Mutations in a minibinder against VirK

The target is the VirK protein from Bradyrhizobium jicamae.

Target sequence: METLVMNRPTRNTLWGCLLVLILAEFYSCDARAQERPFQFITLDCLFRGQLSTTIEQGKLATTVPKDTLAITLSNFDYDKHTAMMIGNAGSDEVSFIPSQKKAVLVQFSKTGNGFMTSVSEPIGGKAIAFHSRHSWLFGEPIISEYQADCKVRK

Starting binder sequence: DVNVDDYGVQDFIALTRKLVRKAKRRKKKAKDDGDDDAEEKAASNLKKLKKLLKKFKKIGKENEKGPLSAAAKKELLSLARRLNAVHKKMQ

In silico complex, binder last:
Amino acid sequence: METLVMNRPTRNTLWGCLLVLILAEFYSCDARAQERPFQFITLDCLFRGQLSTTIEQGKLATTVPKDTLAITLSNFDYDKHTAMMIGNAGSDEVSFIPSQKKAVLVQFSKTGNGFMTSVSEPIGGKAIAFHSRHSWLFGEPIISEYQADCKVRK
Amino acid sequence: DVNVDDYGVQDFIALTRKLVRKAKRRKKKAKDDGDDDAEEKAASNLKKLKKLLKKFKKIGKENEKGPLSAAAKKELLSLARRLNAVHKKMQ
């Protein structure tokens, strides 16, 4: 006398199979969306000074600057390996080197100064970034580091 | 001449701060040595550098979110030339 009770397990089994199929499709779509996490986004980053290093009296002199540096990162192009980096000195196309949990952006100025930015993959519309400047101004080395919280622009 | 497009405003701020510290050290040494002419020169440079630092910081704050306007770039170039002039005097 168990056949009528088995109708309930069959109905529950049908719903369970449907849920597994739905979850499998959702999980697959989510995994594919992570392949190019910087594509089609703009990141607004507010960098705060961590270190500013120069040479004084033949020795390294390091300070913590209190200044901020706003940088917008946009137009991440996975095919050309480029992005746009918009700061207070202007807009520059930079080299874009993505990896699994971050990207690195590299640029050189006309006079051979070098700037490197790393930015984490956005999670919940937020990312962490670091910005390094290797600048020689009037023959003086000015080496600086900044750290930012970035937000994905709506 | 100076190509301001090769630098951020923060690069000028950092160099100006270094030169402020240098001018302060020279003023103290000149005072300790009793060299009135050297002290006056260092104090004049220090005053100029503090004014430049304030102006560079103002440009940075007013243009925090984007590219400098043409007017801000022109001012930055003028300030950069003045900074370079003080830098040369202090070498």
């Amino acid at each position: 006398m168990e056949t009528l009770v088995m109708n309930r397990p069959t109905r529950n089994t049908l719903w369970g199979c449907l849920l597994v199929l739905i979850l499998a499709e959702f999980y697959s779509c989510d995994a594919r969306a992570q392949e190019r996490p910087f594509q089609f986004i703009t990141l607004d980053c507010l960098f705060r000074g961590q270190l500013s290093t120069t040479i004084e009296q033949g020795k390294l002199a390091t300070t913590v600057p209190k200044d901020t540096l706003a940088i917008t990162l946009s137009n991440f192009d996975y095919d050309k390996h480029t992005a746009m980096m918009i700061g207070n000195a202007g807009s520059d196309e930079v080299s874009f080197i993505p990896s699994q949990k971050k990207a690195v952006l590299v640029q050189f100025s006309k006079t051979g100064n070098g700037f490197m930015t790393s930015v984490s993959e956005p999670i919940g519309g937020k990312a962490i970034a670091f910005h390094s400047r290797h600048s020689w101004l009037f023959g003086e080395p000015i080496i600086s580091e900044y750290q930012a919280d970035c937000k994905v622009r709506k | 001449d100076v190509n301001v497009d090769d630098y951020g405003v923060q690069d000028f701020i950092a160099l100006t701060r270094k030169l402020v510290r240098k001018a302060k050290r020279r003023k103290k040494k000149a005072k300790d040595d009793g060299d009135d002419d050297a002290e006056e020169k260092a104090a004049s440079n220090l005053k100029k550098l503090k004014k430049l630092l304030k102006k560079f910081k103002k440009i940075g704050k007013e243009n925090e979110k984007g590219p400098l306007s043409a007017a801000a770039k022109k001012e930055l170039l003028s300030l950069a030339r003045r900074l370079n002039a003080v830098h040369k005097k202090m070498q």

Everything said here about structures and binding comes from computational prediction, not from measurement.

The first mutant, I13L, ranks better than the starting binder and becomes the working design. Isoleucine and leucine both lie against target D67, and binder L15 loses its contact with target I142, so the contacts do not explain the gain. Position 13 is in the first helix, and leucine's greater preference for helices may contribute.

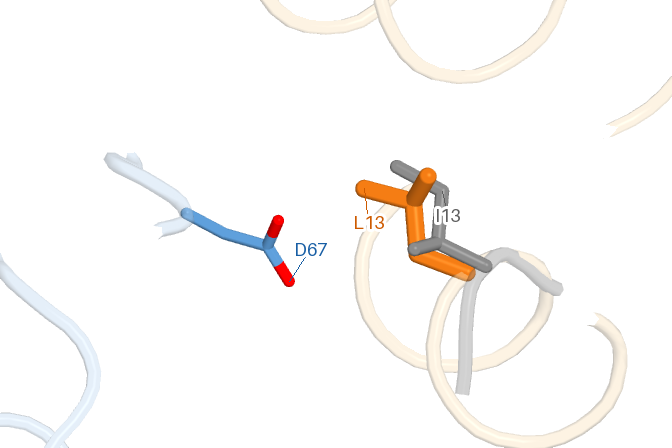
I13L beside target D67, with the old side chain in gray, the new one in orange and target residues in blue. The close-ups each come from a single predicted structure, whose polar contacts are dashed; the text counts only contacts that most of the models share.

Q91E is predicted to be harmless but brings no gain, and Q91 stays. Neither residue makes a lasting contact with the target from the binder's C-terminus, which probably leaves the added charge with little to act on.

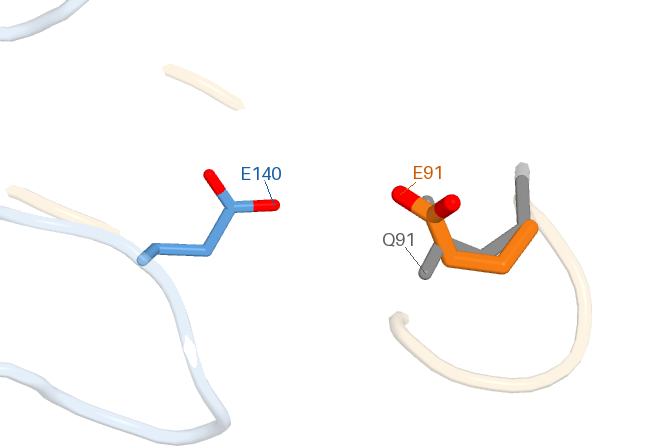
Q91E with target E140.

K18M, in the first helix, ranks about the same as the working design and is not kept. The lysine lies against target T54 and E56, hydrogen-bonds to the I55 backbone and forms a salt bridge with E140. Methionine gives up the polar bonds but packs against T54, E56 and E140. Elsewhere, binder R25 gains a hydrogen bond to target Q57, and binder L68 a backbone bond to target N88. A long side chain may matter more here than its charge, or these gains may offset the loss.

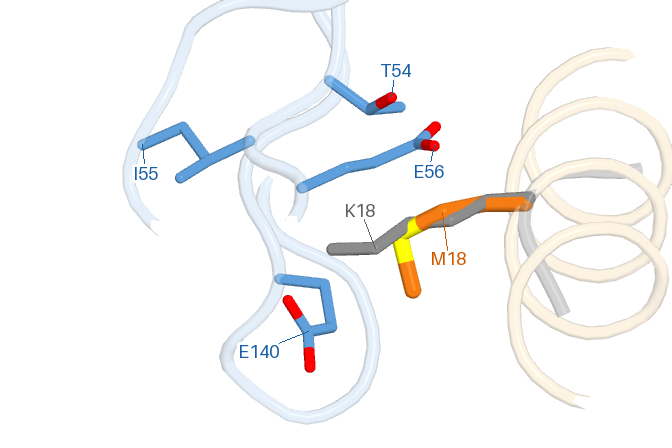
K18M with target T54, I55, E56 and E140.

With E64Q, predicted binding is essentially unchanged, so E64 remains. In the second helix, the glutamate rests on target L46 and T68 and hydrogen-bonds to T68. Glutamine keeps the bond but not the packing, and binder K73 loses touch with target A89. The negative charge appears dispensable.

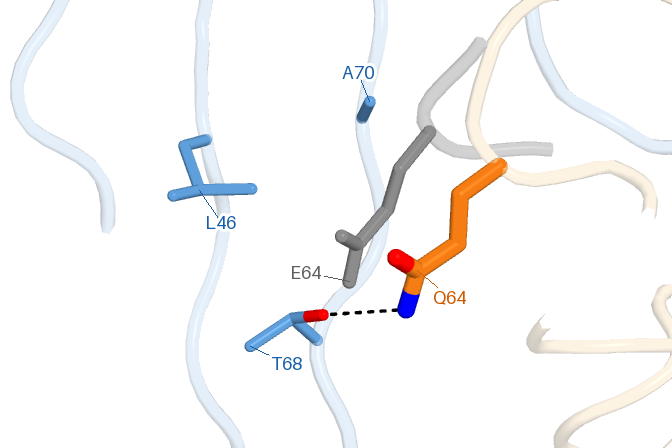
E64Q with target L46, T68 and A70.

K89E is predicted neither to stabilize nor to destabilize the complex, and it is set aside. This position in the third helix has no persistent target contact with either residue, which likely explains why reversing its charge matters so little.

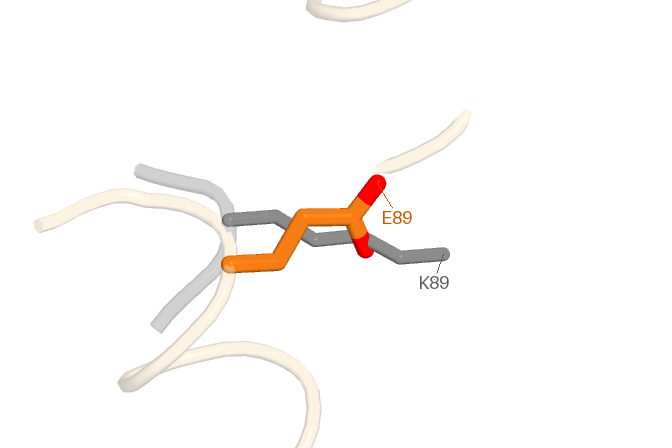
K89E, with no target residue near enough to be drawn.

E64M ranks level with the working design and is not adopted. Methionine only grazes target L46, T68 and A70 and cannot make the glutamate's hydrogen bond. Binder P67 gains contact with target G90, while binder Q10, L13 and N63 lose interactions with target N88, D67 and A70, respectively. Together with E64Q, this suggests that neither the charge nor the hydrogen bond at position 64 is essential.

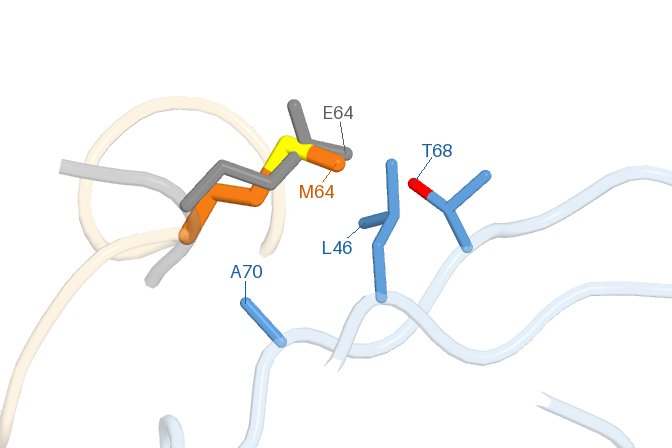
E64M with target L46, T68 and A70.

L15F leaves predicted binding about where it was, and the working design keeps L15. From the first helix, leucine packs against target L137, F138 and E140, and the larger ring also reaches I142. Binder A14, however, loses its own contact with I142, among other small rearrangements. This largely hydrophobic patch seems to accept either side chain without rewarding extra bulk.

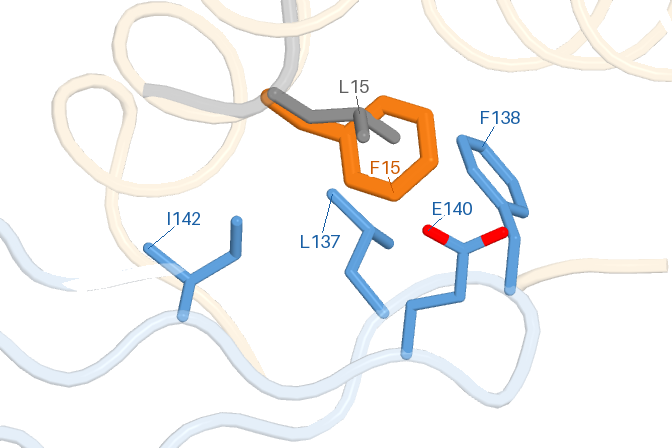
L15F with target L137, F138, E140 and I142.

D11G is predicted to destabilize the complex and is discarded. The aspartate, early in the first helix, forms a salt bridge with target R133 and a hydrogen bond with S135, whereas glycine merely brushes L137. Nearby, binder Y7 gains a backbone bond to R133 but loses its packing on target W136, and binder V9 no longer packs on target N88. Loss of the carboxylate is the likely cause, and glycine may also loosen the helix.

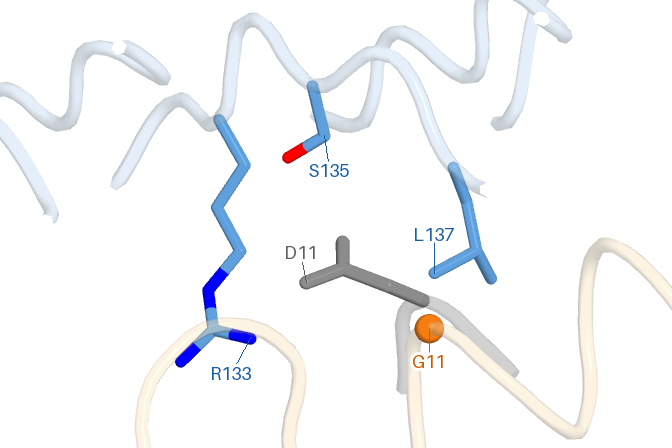
D11G with target R133, S135 and L137.

R21P ranks worse, so R21 is retained. The arginine forms a salt bridge with target E56, while proline makes no stable contact, and binder R25 stops packing against target Q57. Proline also tends to disrupt helices, so this mutant alone cannot separate the lost charge pair from strain in the first helix.

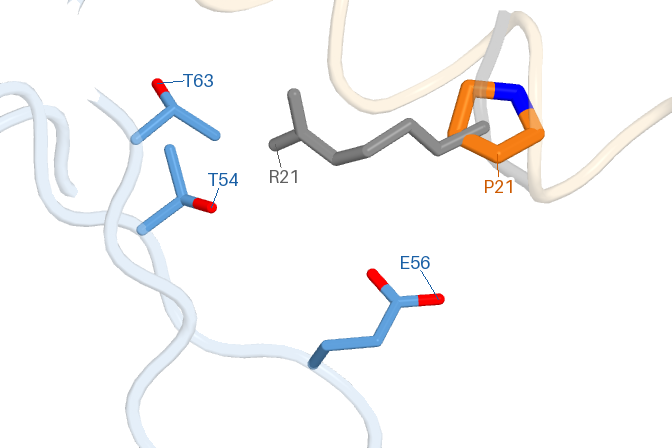
R21P with target T54, E56 and T63.

Q10R is predicted to diminish binding sharply and is rejected. Near the start of the first helix, the glutamine packs against target L69 and Y146 and hydrogen-bonds to N88. Arginine keeps Y146 and reaches D67, but loses both L69 and the bond to N88. Binder V9 also loses its packing on N88, and binder N63 its bond to the target A70 backbone. The site appears to suit a neutral amide, with a longer, charged side chain fitting poorly even beside an aspartate.

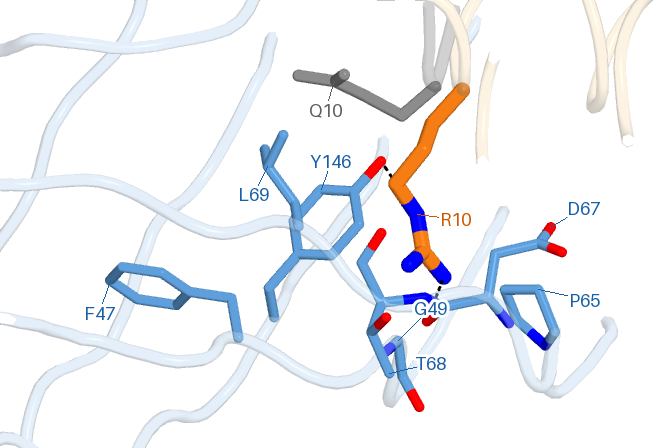
Q10R with target F47, G49, P65, D67, T68, L69 and Y146.

L83A, in the third helix, is predicted to be harmful and is dropped. Both residues touch target F138, but a methyl group presumably covers less of the ring than leucine does and may support the binder's helices less well. Binder N63 also loses its contacts with target A70 and N88. New contacts from binder D6 to target T111 and from binder L15 to target I142 evidently do not compensate.

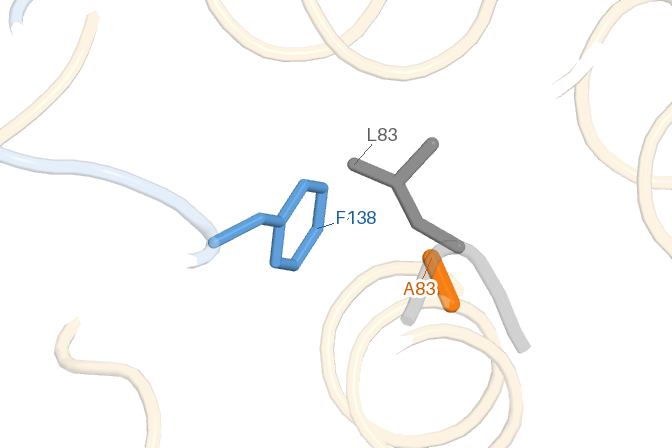
L83A with target F138.

D11S ranks worse than the working design, which keeps its aspartate. Serine makes only glancing contact with target R133, S135, L137 and I142, replacing neither the salt bridge nor the hydrogen bond. As with glycine, binder V9 loses its packing on target N88. Since serine suits the position no better in kind than glycine does, the negative charge facing R133 is probably what matters.

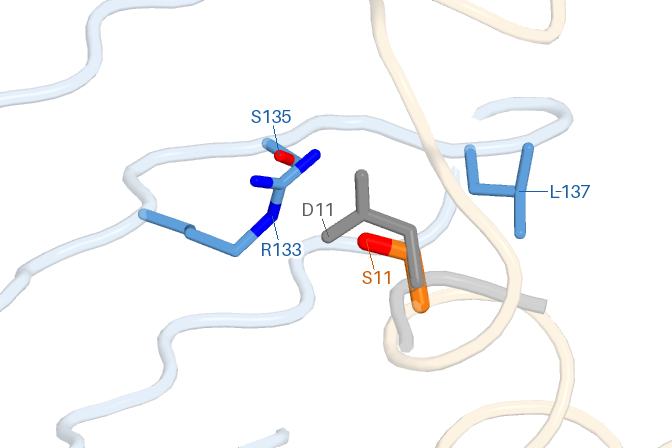
D11S with target R133, S135 and L137.

G8W is predicted to have little effect on binding and is not carried forward. In the loop before the first helix, glycine hardly touches target N88 and R133, whereas tryptophan packs against L69, I71, M85, H131, R133 and Y146. The surroundings adjust: binder D6 trades a bond to the target K110 backbone for one to T111, and binder N63 and P67 lose interactions with target A70 and I86. The cost of accommodating the ring may cancel the benefit of its packing.

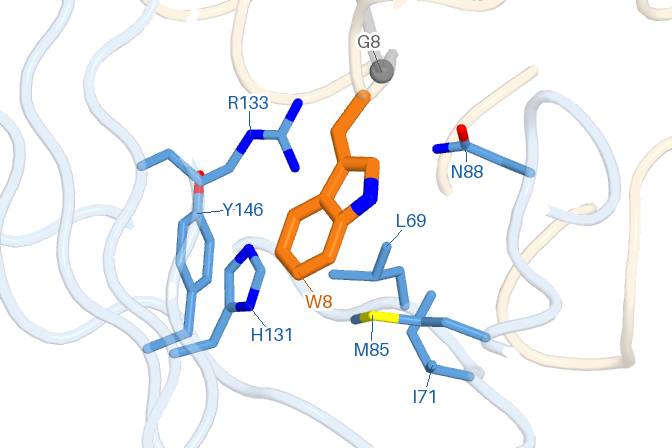
G8W with target L69, I71, M85, N88, H131, R133 and Y146.

For N84Q, the ranking barely moves, and N84 stays. Both amides lie against target F138 from the third helix, so the extra methylene group seems to add nothing useful.

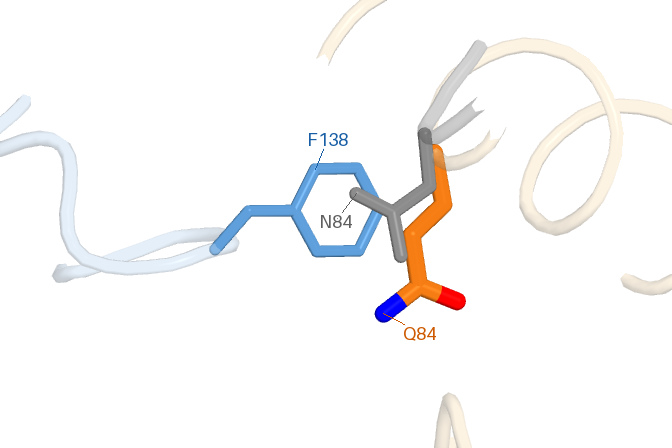
N84Q with target F138.

D6E is predicted to be neutral and is left out. In the binder's N-terminal loop, the aspartate rests on target S109 and makes backbone-mediated hydrogen bonds with K110 and N113. Glutamate loses the N113 bond but packs along S109, K110 and T111 and hydrogen-bonds to each. These extra bonds may be worth little because they compete with water and restrain a longer, more flexible side chain.

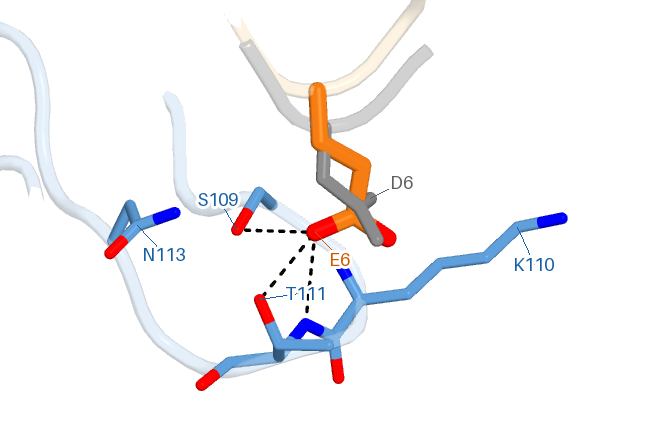
D6E with target S109, K110, T111 and N113.

R17G is predicted to diminish binding and is not kept. Arginine in the first helix forms a salt bridge with target D67, and glycine has no lasting contact. The binder shifts on the target, with its D6 changing bonding partners and its V9 losing packing on target N88. The salt bridge may help hold the binder in position, although glycine could also weaken the helix itself.

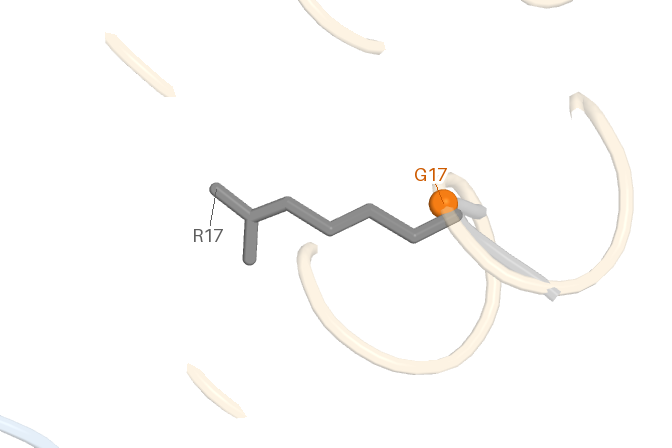
R17G, with the old binder laid onto the new pose and no target residue near enough to be drawn.

R21H is predicted to destabilize the complex, and the working design again keeps R21. Histidine is shorter and mostly uncharged, and it neither replaces the salt bridge to target E56 nor finds another steady partner. Because it disturbs helices far less than proline does, the missing salt bridge is the simplest explanation for both results.

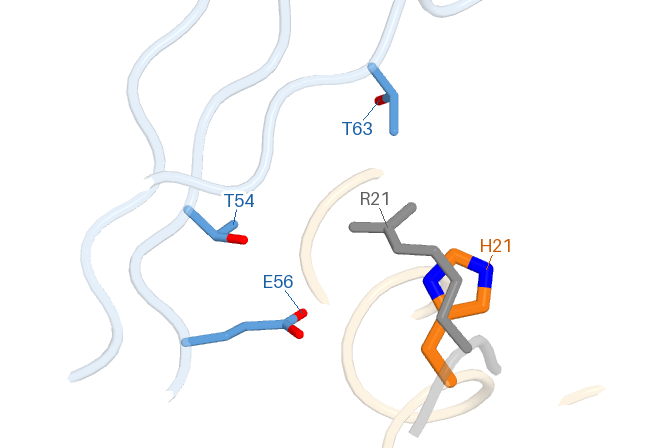
R21H with target T54, E56 and T63.

G8A is predicted to boost binding and becomes the working design. Where glycine only skims target N88 and R133, the new methyl group packs against L69. Binder L68 gains a backbone hydrogen bond with target N88, while binder L13 loses contact with target D67. Alanine may fill a small gap and steady the loop without demanding the room that tryptophan needs.

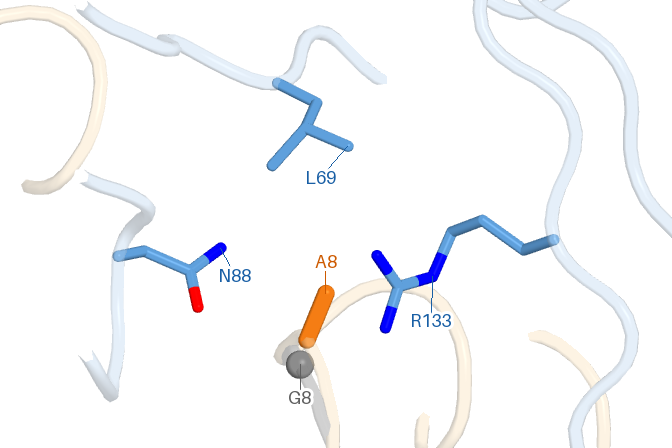
G8A with target L69, N88 and R133.

The best design overall is G8A/I13L, which ranks far better than the starting binder and has a confidently predicted interface.

Final binder sequence: DVNVDDYAVQDFLALTRKLVRKAKRRKKKAKDDGDDDAEEKAASNLKKLKKLLKKFKKIGKENEKGPLSAAAKKELLSLARRLNAVHKKMQ

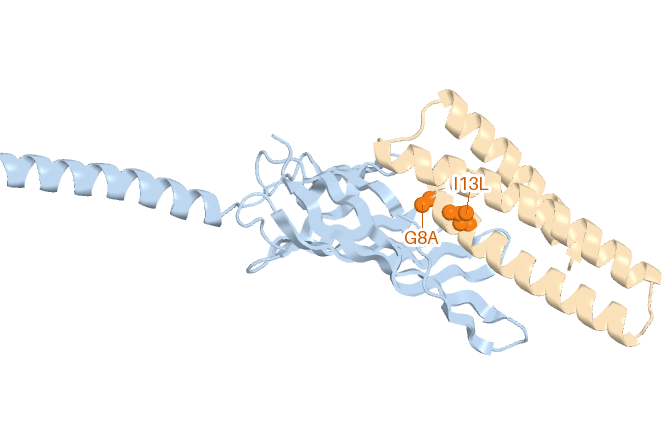
The final complex, with the target in pale blue, the binder in pale orange and the side chains that differ from the start as orange spheres.

The predictions favor a binder whose first helix matches the polar groups of VirK. Glutamine at position 10, against target L69, Y146 and N88, is strongly preferred to arginine. Aspartate at 11 pairs with target R133 and S135, and arginines at 17 and 21 pair with target D67 and E56. Alanine is favored at 8, against target L69, and leucine at 13, possibly for the sake of the helix. Around target L137 and F138, substantial hydrophobic side chains do well, with leucine or phenylalanine at 15 and leucine at 83. Binder Y7 and H87 also contact this region, and V9 and L68 contact target N88, but none of them is tested by mutation.

Positions 6, 18, 64, 84, 89 and 91 tolerate the substitutions tried without improving. The predictions argue against removing the charges at 11, 17 or 21, placing glycine or proline at those helical sites, introducing arginine at 10 or shrinking L83. They also give no reason to add bulk merely for more contact, since the larger side chains of D6E, G8W and L15F touch more of the target and rank no better.